User: The target is a response regulator from Xanthomonas, possibly a single domain of it.

Target sequence: GVRVQLVDDDQDSREAVMQFLMLAGAQVQAAGSVDAAEHCLANAHFDVLVSDIAMPLRDGYDLIRTVRSGGADLPRHIPAVALTAYVREEDRDRAVVAGFDAHMGKPVEPPGLVDLIERLILPTRAVRAAVE

Starting antibody Fv: VH: QVQLVQSGAEVKKPGASVKVSCKASGYTFANYLINWVRQAPGQGLEWMGWILPAFSYANYAQKVQGRVTMTADTSTSTAYMDLRSLRSDDTAVYYCARQRFGFRFLKKRAMDVWGQGTTVTVSS VL: DIVMTQTPLSLSVTPGQPASISCKSSQSLLHGGVYTLLYWYLQKPGQPPQLLIYEVSNRFSGVPDRFSGSGSGTDFTLKISRVEAEDVGIYYCMQNLHYLSTFGQGTKVEIK

Co-folded model of the target and the binder:
């Protein structure tokens, strides 16, 4: 299955997203803060990071910058999706500059997030890329 | 014995509404999409949308958006399609079809089981 | 929406002869660099559609090996090596990129 690190400070949103990812067949670790997420990322393997941007104290940009900087225990190259209420072009550019691979507007649509995660973790790899 | 059994034929006047049911058995209903596909007489298949019953989350084809509501009752394993403001060109056979939802590393996203179809006739 | 265009729209085939149906999509159906989300269905007279081929070339359970699918990118083909009487019906290609399905117009296959 797909192992997801989900980061969202809003308990209701976090639970809703976690449940539909689990329905889709993911194993989900949820964190309510950047500090908690960094701890989880340093201590377990994940295939993808899905993080809200707007969070108190330290935000999603802080999280991804720390991850991409490559602390000894953090997965520097983990595919990462930003969740944001702001869907303007400049918000996308900020997410990419900060180190996210993709972004998605809130409220999250279940099939859209599943497809996006698949596109990020199904690289042009072993099955298809090696054949071509 | 995966089955989708649909409600019986309906005759409606323009402006009315119709609600078609699709009862599932033999699998975990909440975890699969239920698609609705219609076919006007002598015409091809037209996808109308689907519902994900576990979350009552639906997605509709642009052509019917605003006139259709898809719902599900997980306690009875039944999906519903409600089409409002009926017009004569809504005359069709309406099918429900299940489809897997989830990550596709090992799975196929086909509509693998179909209901028998429900004929809806809209005439003045 | 992704437009699916089938050719021909009708085929009249002598029993035992081959048949070939083309399906073209308005954009690539490749998902995640790995899966091509193209499907073929057969609707026999008076019946609901039934799955024939999934993900371009894979025969669904119970489908005879005289049916084969091929193609990539935006161009796809269904072949029937020797058409039999039970193969009569309307054949549809379908794409499912983004969980937003669209069907081709259908190709009616008849014997004669």
């Amino acid at each position: 299955g797909v192992r997801v690190q989900l980061v969202d400070d809003d308990q209701d949103s976090r639970e809703a997203v976690m449940q539909f990812l689990m329905l889709a067949g993911a194993q989900v670790q949820a964190a309510g803060s950047v500090d908690a997420a960094e701890h989880c990322l340093a201590n377990a393997h994940f295939d993808v990071l899905v993080s809200d941007i707007a969070m108190p104290l330290r935000d999603g940009y802080d999280l991804i910058r720390t991850v991409r900087s490559g602390g000894a225990d953090l997965p520097r190259h983990i595919p990462a999706v930003a969740l944001t209420a702001y869907v303007r072009e400049e918000d996308r550019d900020r997410a990419v500059v900060a180190g996210f691979d993709a972004h998605m507007g809130k409220p999250v649509e279940p099939p859209g997030l599943v497809d996006l995660i698949e596109r990020l973790i199904l690289p042009t790899r072993a099955v298809r890329a090696a054949v071509e | 014995q995966v089955q989708l059994v649909q409600s019986g034929a309906e005759v409606k006047k323009p402006g009315a509404s119709v609600k078609v049911s699709c009862k599932a058995s033999g699998y975990t209903f909440a975890n699969y999409l239920i698609n609705w596909v219609r076919q006007a007489p002598g015409q091809g298949l037209e996808w109308m949308g689907w519902i994900l019953p576990a979350f009552s989350y639906a997605n509709y084809a642009q052509k019917v958006q605003g006139r259709v509501t898809m719902t599900a009752d997980t306690s009875t394993s039944t999906a519903y399609m409600d089409l409002r403001s009926l017009r004569s060109d809504d005359t069709a056979v309406y099918y429900c079809a299940r489809q897997r939802f989830g990550f596709r590393f090992l799975k196929k996203r086909a509509m693998d089981v179909w209901g028998q179809g429900t004929t809806v006739t809209v005439s003045s | 929406d992704i437009v699916m265009t089938q050719t021909p729209l009708s085929l009249s085939v002598t029993p035992g002869q081959p048949a070939s149906i083309s399906c073209k999509s308005s954009q690539s159906l490749l998902h995640g660099g790995v899966y091509t989300l193209l499907y073929w269905y057969l609707q026999k007279p008076g019946q609901p559609p039934q799955l024939l081929i999934y993900e371009v070339s894979n025969r669904f359970s119970g489908v005879p090996d005289r049916f084969s699918g091929s193609g990539s990118g935006t161009d796809f083909t269904l072949k029937i090596s020797r058409v039999e009487a039970e193969d009569v019906g309307i054949y549809y290609c379908m794409q499912n990129l983004h969980y937003l399905s669209t069907f081709g117009q259908g190709t009616k296959v008849e014997i004669k």

Each chain is numbered sequentially; H: and L: mark heavy and light chain residues, and target residues have no prefix. All structures and binding outcomes here are predictions from modelled complexes, not measurements.

Is the first trial, H:Q99->L, L:H31->F and L:H98->N, deleterious to binding?

Model: No, it is predicted to be advantageous, and it becomes the working design. In CDR-L1, L:H31 touches D115 and hydrogen-bonds to E118. Phenylalanine gives up that bond but also reaches R119 and L122, and this broader coverage may help. The other two positions make little or no contact, though any of the three changes could contribute.

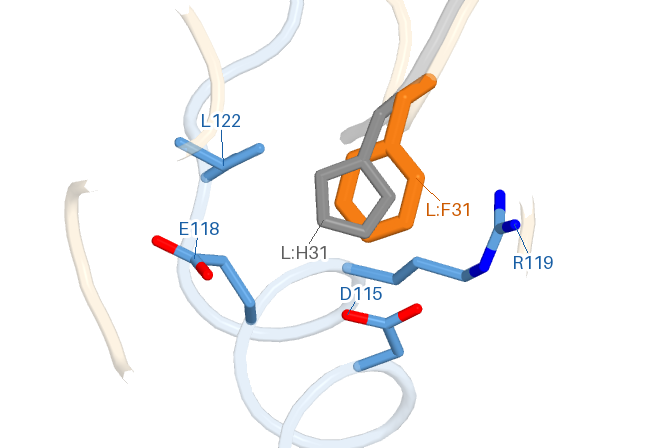
L:H31->F beside D115, E118, R119 and L122, with the old side chain gray, the new one orange and target residues blue. Only one of the repeated predictions is pictured each time, with dashes for its possible hydrogen bonds; the text follows the consensus of the predictions, so the two can differ.

User: Would a variant with H:L52->I, L:G32->T and L:Y99->E bind less well than the working design?

Model: Yes, far less well in the model. The binder repositions, bringing H:I52 to P111 and L:T32 to H103 and L116. In CDR-L3, L:Y99 lies against P111 and D115; the glutamate replacing it hydrogen-bonds to the G112 backbone but sits by E109, where like charges may repel. H:F101 also loses V114.

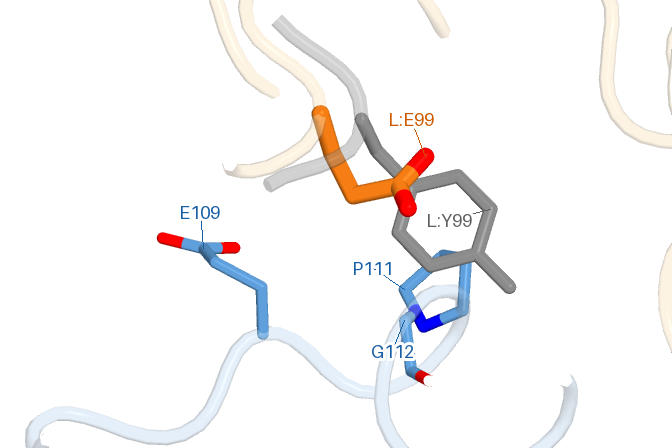
L:Y99->E near E109, P111 and G112, with the old binder overlaid on the new pose.

User: Do H:Y57->F, H:L106->Y and L:G32->Y make a stronger binder?

Model: No, a much weaker one is predicted. Without its hydroxyl, H:F57 still meets E109, P110 and P111. H:Y106 drops the leucine's contact with E118, and L:Y32 gains R119 while neighbouring L:F31 loses D115. The added bulk may disturb the fit along this helix, but these modest differences hardly explain so large a decline.

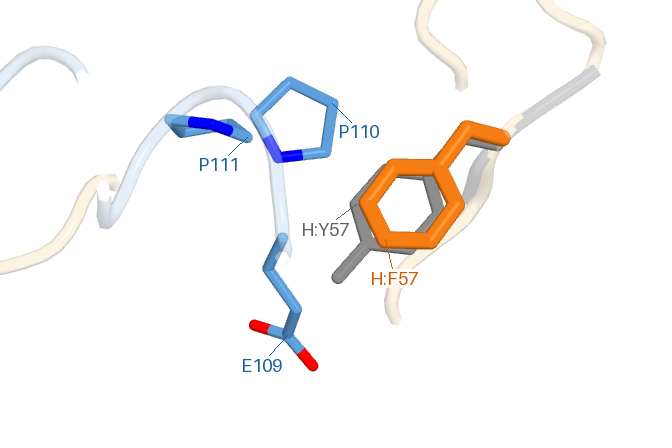
H:Y57->F beside E109, P110 and P111.

User: Would L:F60->E with L:Y99->L be preferred for engaging the target?

Model: No, the working design is expected to bind far better. L:L99 keeps the tyrosine's partners, P111 and D115, and L:60 in CDR-L2 is off the interface either way. Elsewhere, H:A54 and H:F101 lose L23, and H:F55 loses Q19, so the harm may be indirect.

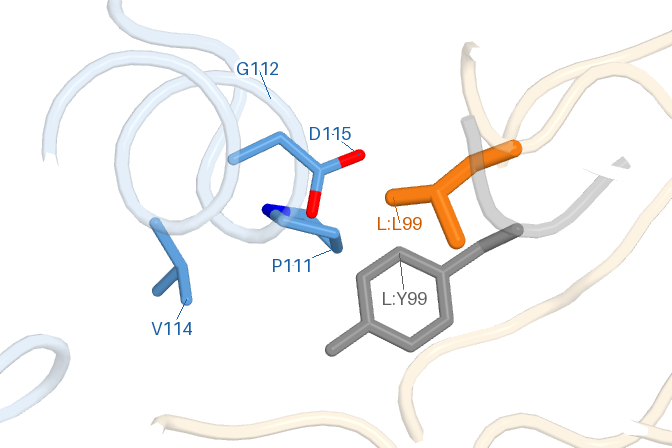
L:Y99->L with P111, G112, V114 and D115.

User: Is the combination of H:R109->H, L:F31->N and L:G32->H an improvement?

Model: No, it is a predicted step backward. Histidine, shorter and mostly uncharged, loses the salt bridge from H:R109 to D115. L:N31 only grazes D115, where phenylalanine covered a stretch of helix. In the altered pose, L:H32 takes over part of that surface and hydrogen-bonds to the D115 backbone, apparently without making up the difference.

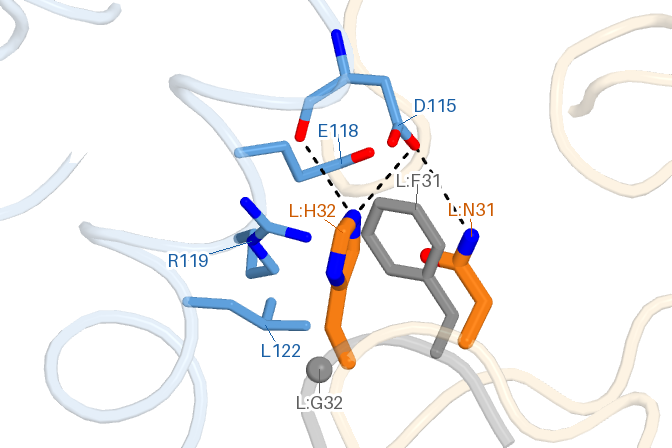
L:G32->H and L:F31->N along D115, E118, R119 and L122.

User: How do H:G102->Y and H:F103->I affect recognition of the target?

Model: Recognition suffers greatly in the prediction. H:F103 in CDR-H3 nestles among V2, L21, A24, A26, V114, I117 and E118. Isoleucine keeps the backbone hydrogen bond to A24 but loses L21, A26 and E118, suggesting that it underfills this largely hydrophobic pocket. H:Y102 adds contact with A24 and G25, though replacing glycine could also constrain the loop.

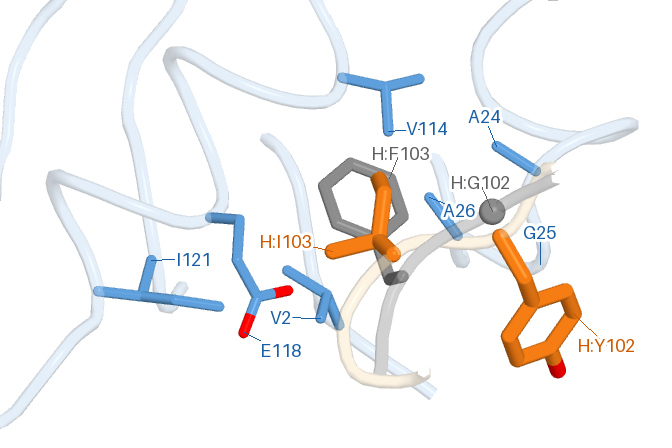
H:F103->I and H:G102->Y among V2, A24, G25, A26, V114 and E118.

User: Are H:A30->G, L:F31->H and L:G32->S deleterious together?

Model: No, they are predicted to be neutral, and the working design stays. Restoring L:H31 recovers the hydrogen bond to E118 but gives up R119 and L122. L:S32 plausibly compensates by touching L122 and bonding to the R119 backbone. In CDR-H1, H:30 only brushes L23 with either residue.

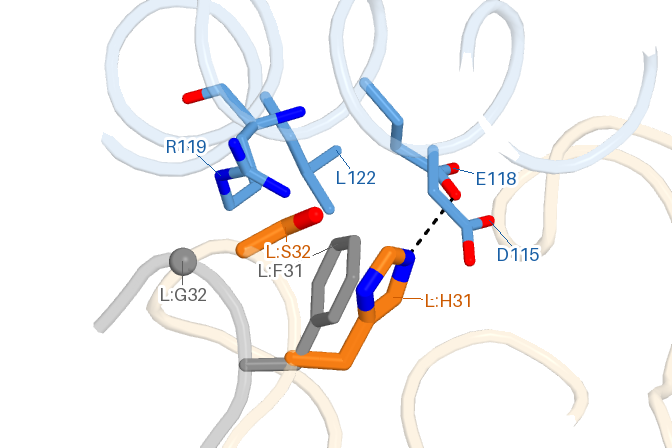
L:F31->H and L:G32->S beside D115, E118, R119 and L122.

User: Would H:L52->Y, H:F55->I and L:Y99->V bind less well?

Model: Yes, far less well by prediction, and the model cannot place this binder reliably, so its contacts are unknown. In the working design, H:F55 in CDR-H2 covers Q19, F20 and L23, while H:L52 skirts L23 and P110. Shrinking one and enlarging the other might spoil that fit, and L:99 loses its ring at the same time.

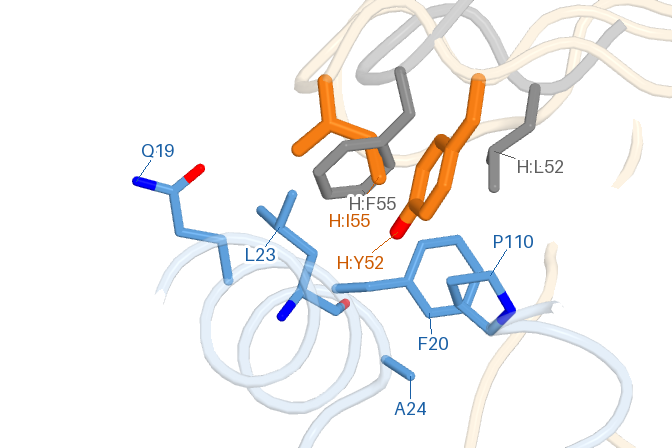
H:F55->I and H:L52->Y, with target residues Q19, F20, L23, A24 and P110.

User: Is the variant with H:A110->I and L:Y99->G a stronger binder?

Model: Yes, it is predicted to be stronger and becomes the working design. Glycine gives up the tyrosine's contacts with P111 and D115, and H:110 stays clear of the target. However, H:R104 now forms salt bridges with D115 and E118. A CDR-H3 rearrangement that pairs arginine with these acids may outweigh the loss, and either change could cause it.

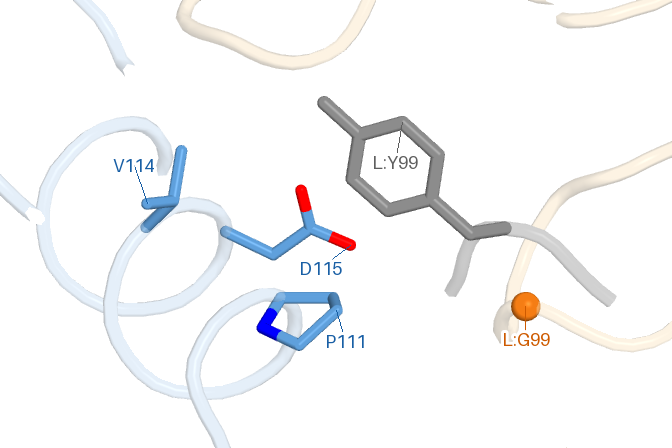
L:Y99->G near P111, V114 and D115.

User: Would H:Y32->N, L:F60->D and L:G99->F be preferred over that design?

Model: No, the working design binds far better in the model. L:F99 restores a ring against P111 and D115, but H:R104 loses its salt bridge to D115 and its backbone hydrogen bond to E118. Neither H:32 nor L:60 contacts the target before or after, so any effect of theirs is presumably indirect.

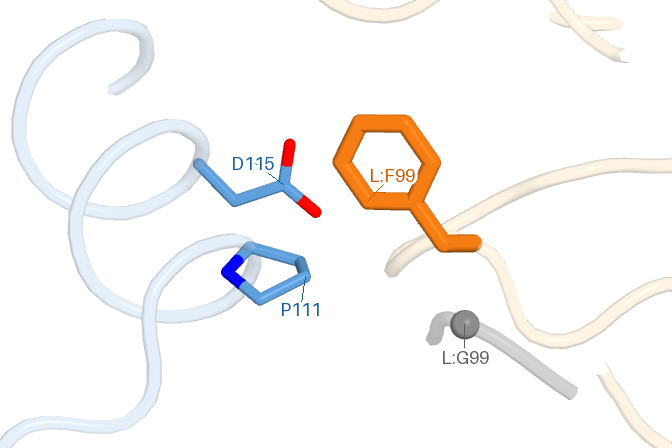
L:G99->F beside P111 and D115.

User: Is H:Y32->N with L:L37->A and L:G99->F an improvement?

Model: Yes, a predicted improvement, and all three changes carry forward. The binder settles differently: L:F99 meets P111, G112 and D115, H:L33 gains P111, and H:N31 and H:L52 gain L23, although H:R104 loses its salt bridges. H:N32 and L:A37 stay off the target.

This variant differs from the previous one only in having L:A37 and keeping L:F60. The smaller side chain may permit the new fit, or an acid at L:60 may be harmful, as both variants carrying one fare badly.

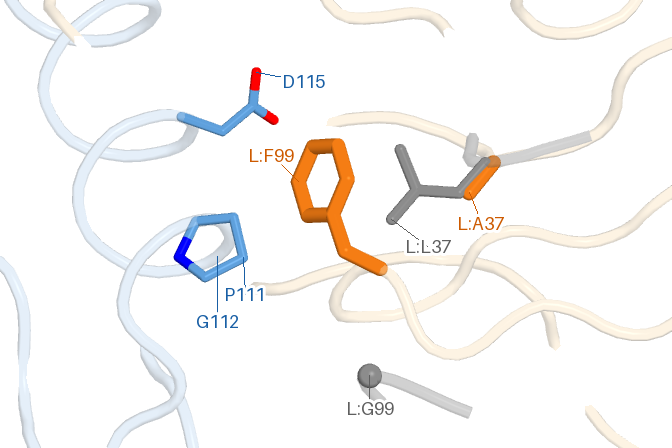
L:G99->F and L:L37->A with P111, G112 and D115, the old binder overlaid on the new pose.

User: Could you help me understand the effect of H:Y57->W, H:F103->N and H:R109->L on recognition?

Model: Predicted recognition suffers severely. H:W57 keeps P110 but loses the tyrosine's contact with F20 and hydrogen bond to E109. Small, polar H:N103 all but vacates the hydrophobic pocket. H:L109 still touches D115 but cannot replace the arginine's salt bridges to D115 and E118. Any of these losses could matter.

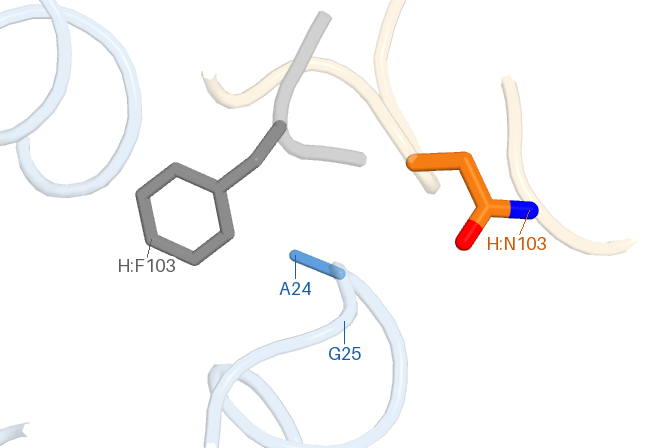
H:F103->N near A24 and G25, with the old binder overlaid on the new pose.

User: Is the set H:F105->Y, L:F31->H and L:F99->Y deleterious?

Model: Yes, strongly so in the prediction. H:F105 rests against V2, E118, I121 and L122, with a backbone hydrogen bond to E118. Tyrosine retains only slight contact with E118, perhaps because its hydroxyl suits that greasy patch poorly. The light chain changes look milder: L:H31 stays by G112 and L116, bonding to the G112 backbone, and L:Y99 keeps its neighbours and adds a hydrogen bond to D115.

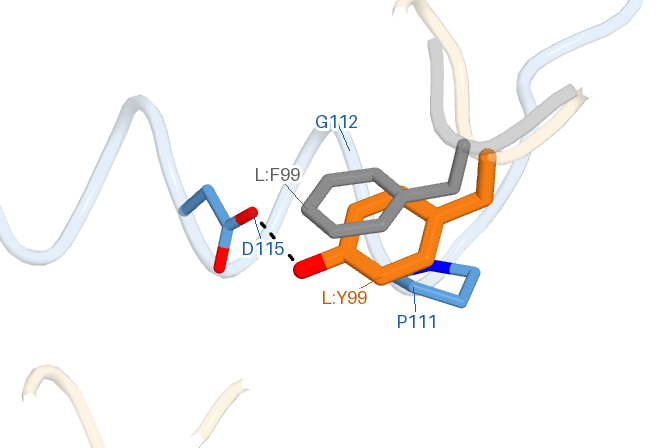
L:F99->Y beside P111, G112 and D115.

User: Would H:F101->Y, H:G102->N and L:E55->D bind less well?

Model: No, about as well by prediction, so the working design stands. H:Y101 preserves the ring's contacts with L23, A24, P110, P111 and V114, and adds a hydrogen bond to the F20 backbone. H:N102 leans on A24, and L:D55 keeps the salt bridge to R119. The gains may be offset by H:F105 losing its backbone bond to E118.

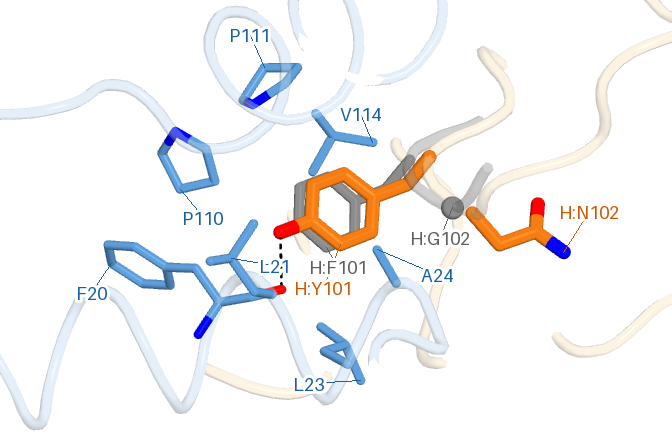
H:F101->Y and H:G102->N among F20, L23, A24, P110, P111 and V114.

User: Do H:F103->V and L:G33->N give a stronger binder?

Model: No, a far weaker one is predicted, with no dependable pose to read contacts from. Valine is probably too small for the pocket H:F103 fills, consistent with the isoleucine and asparagine variants. L:G33 only skims the target's H103, but replacing it may contribute too.

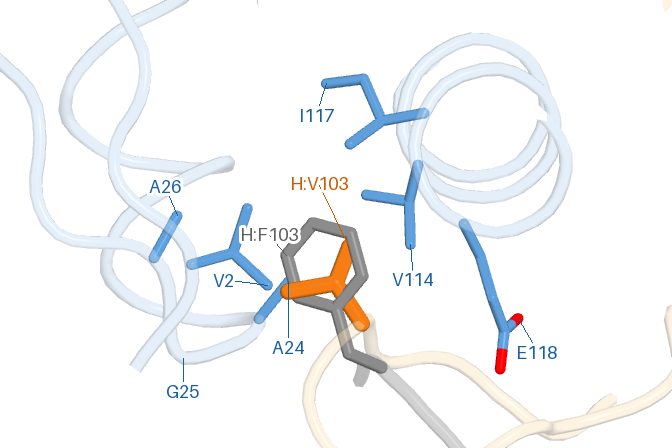
H:F103->V, with target residues V2, A24, A26, V114, I117 and E118.

User: Which design is best overall, and what does this target want from a binder?

Model: The best comes from the eleventh trial and is predicted to bind far better than the start, with a confidently modelled interface. Relative to the start, it carries H:Y32->N, H:Q99->L, H:A110->I, L:H31->F, L:L37->A, L:H98->N and L:Y99->F.

Final sequences: VH: QVQLVQSGAEVKKPGASVKVSCKASGYTFANNLINWVRQAPGQGLEWMGWILPAFSYANYAQKVQGRVTMTADTSTSTAYMDLRSLRSDDTAVYYCARLRFGFRFLKKRIMDVWGQGTTVTVSS VL: DIVMTQTPLSLSVTPGQPASISCKSSQSLLFGGVYTALYWYLQKPGQPPQLLIYEVSNRFSGVPDRFSGSGSGTDFTLKISRVEAEDVGIYYCMQNLNFLSTFGQGTKVEIK

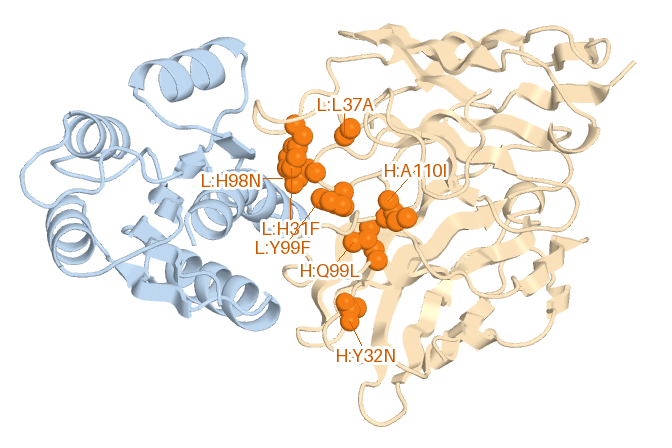
The whole final complex, with the target pale blue, the binder pale orange and side chains that differ from the start as orange spheres.

The predictions favor aromatic rings on the target's hydrophobic surface: H:F103 in the pocket by V2, A24, V114 and I117, H:F105 against I121 and L122, H:F55 over F20 and L23, and phenylalanine or tyrosine at H:101 between L23 and P111. Around these, they favor complementary polar groups: H:R109 facing D115 and E118, H:Y57 bonding to E109, and an acid at L:55 for R119. L:F31 and L:F99 suit the final pose near G112, although other working designs tolerate histidine at L:31 or glycine at L:99.

They disfavor smaller or polar residues at H:103, loss of the charge at H:109, tyrosine at H:105 and acids at L:60. Since every trial combines changes, each of these preferences is an inference.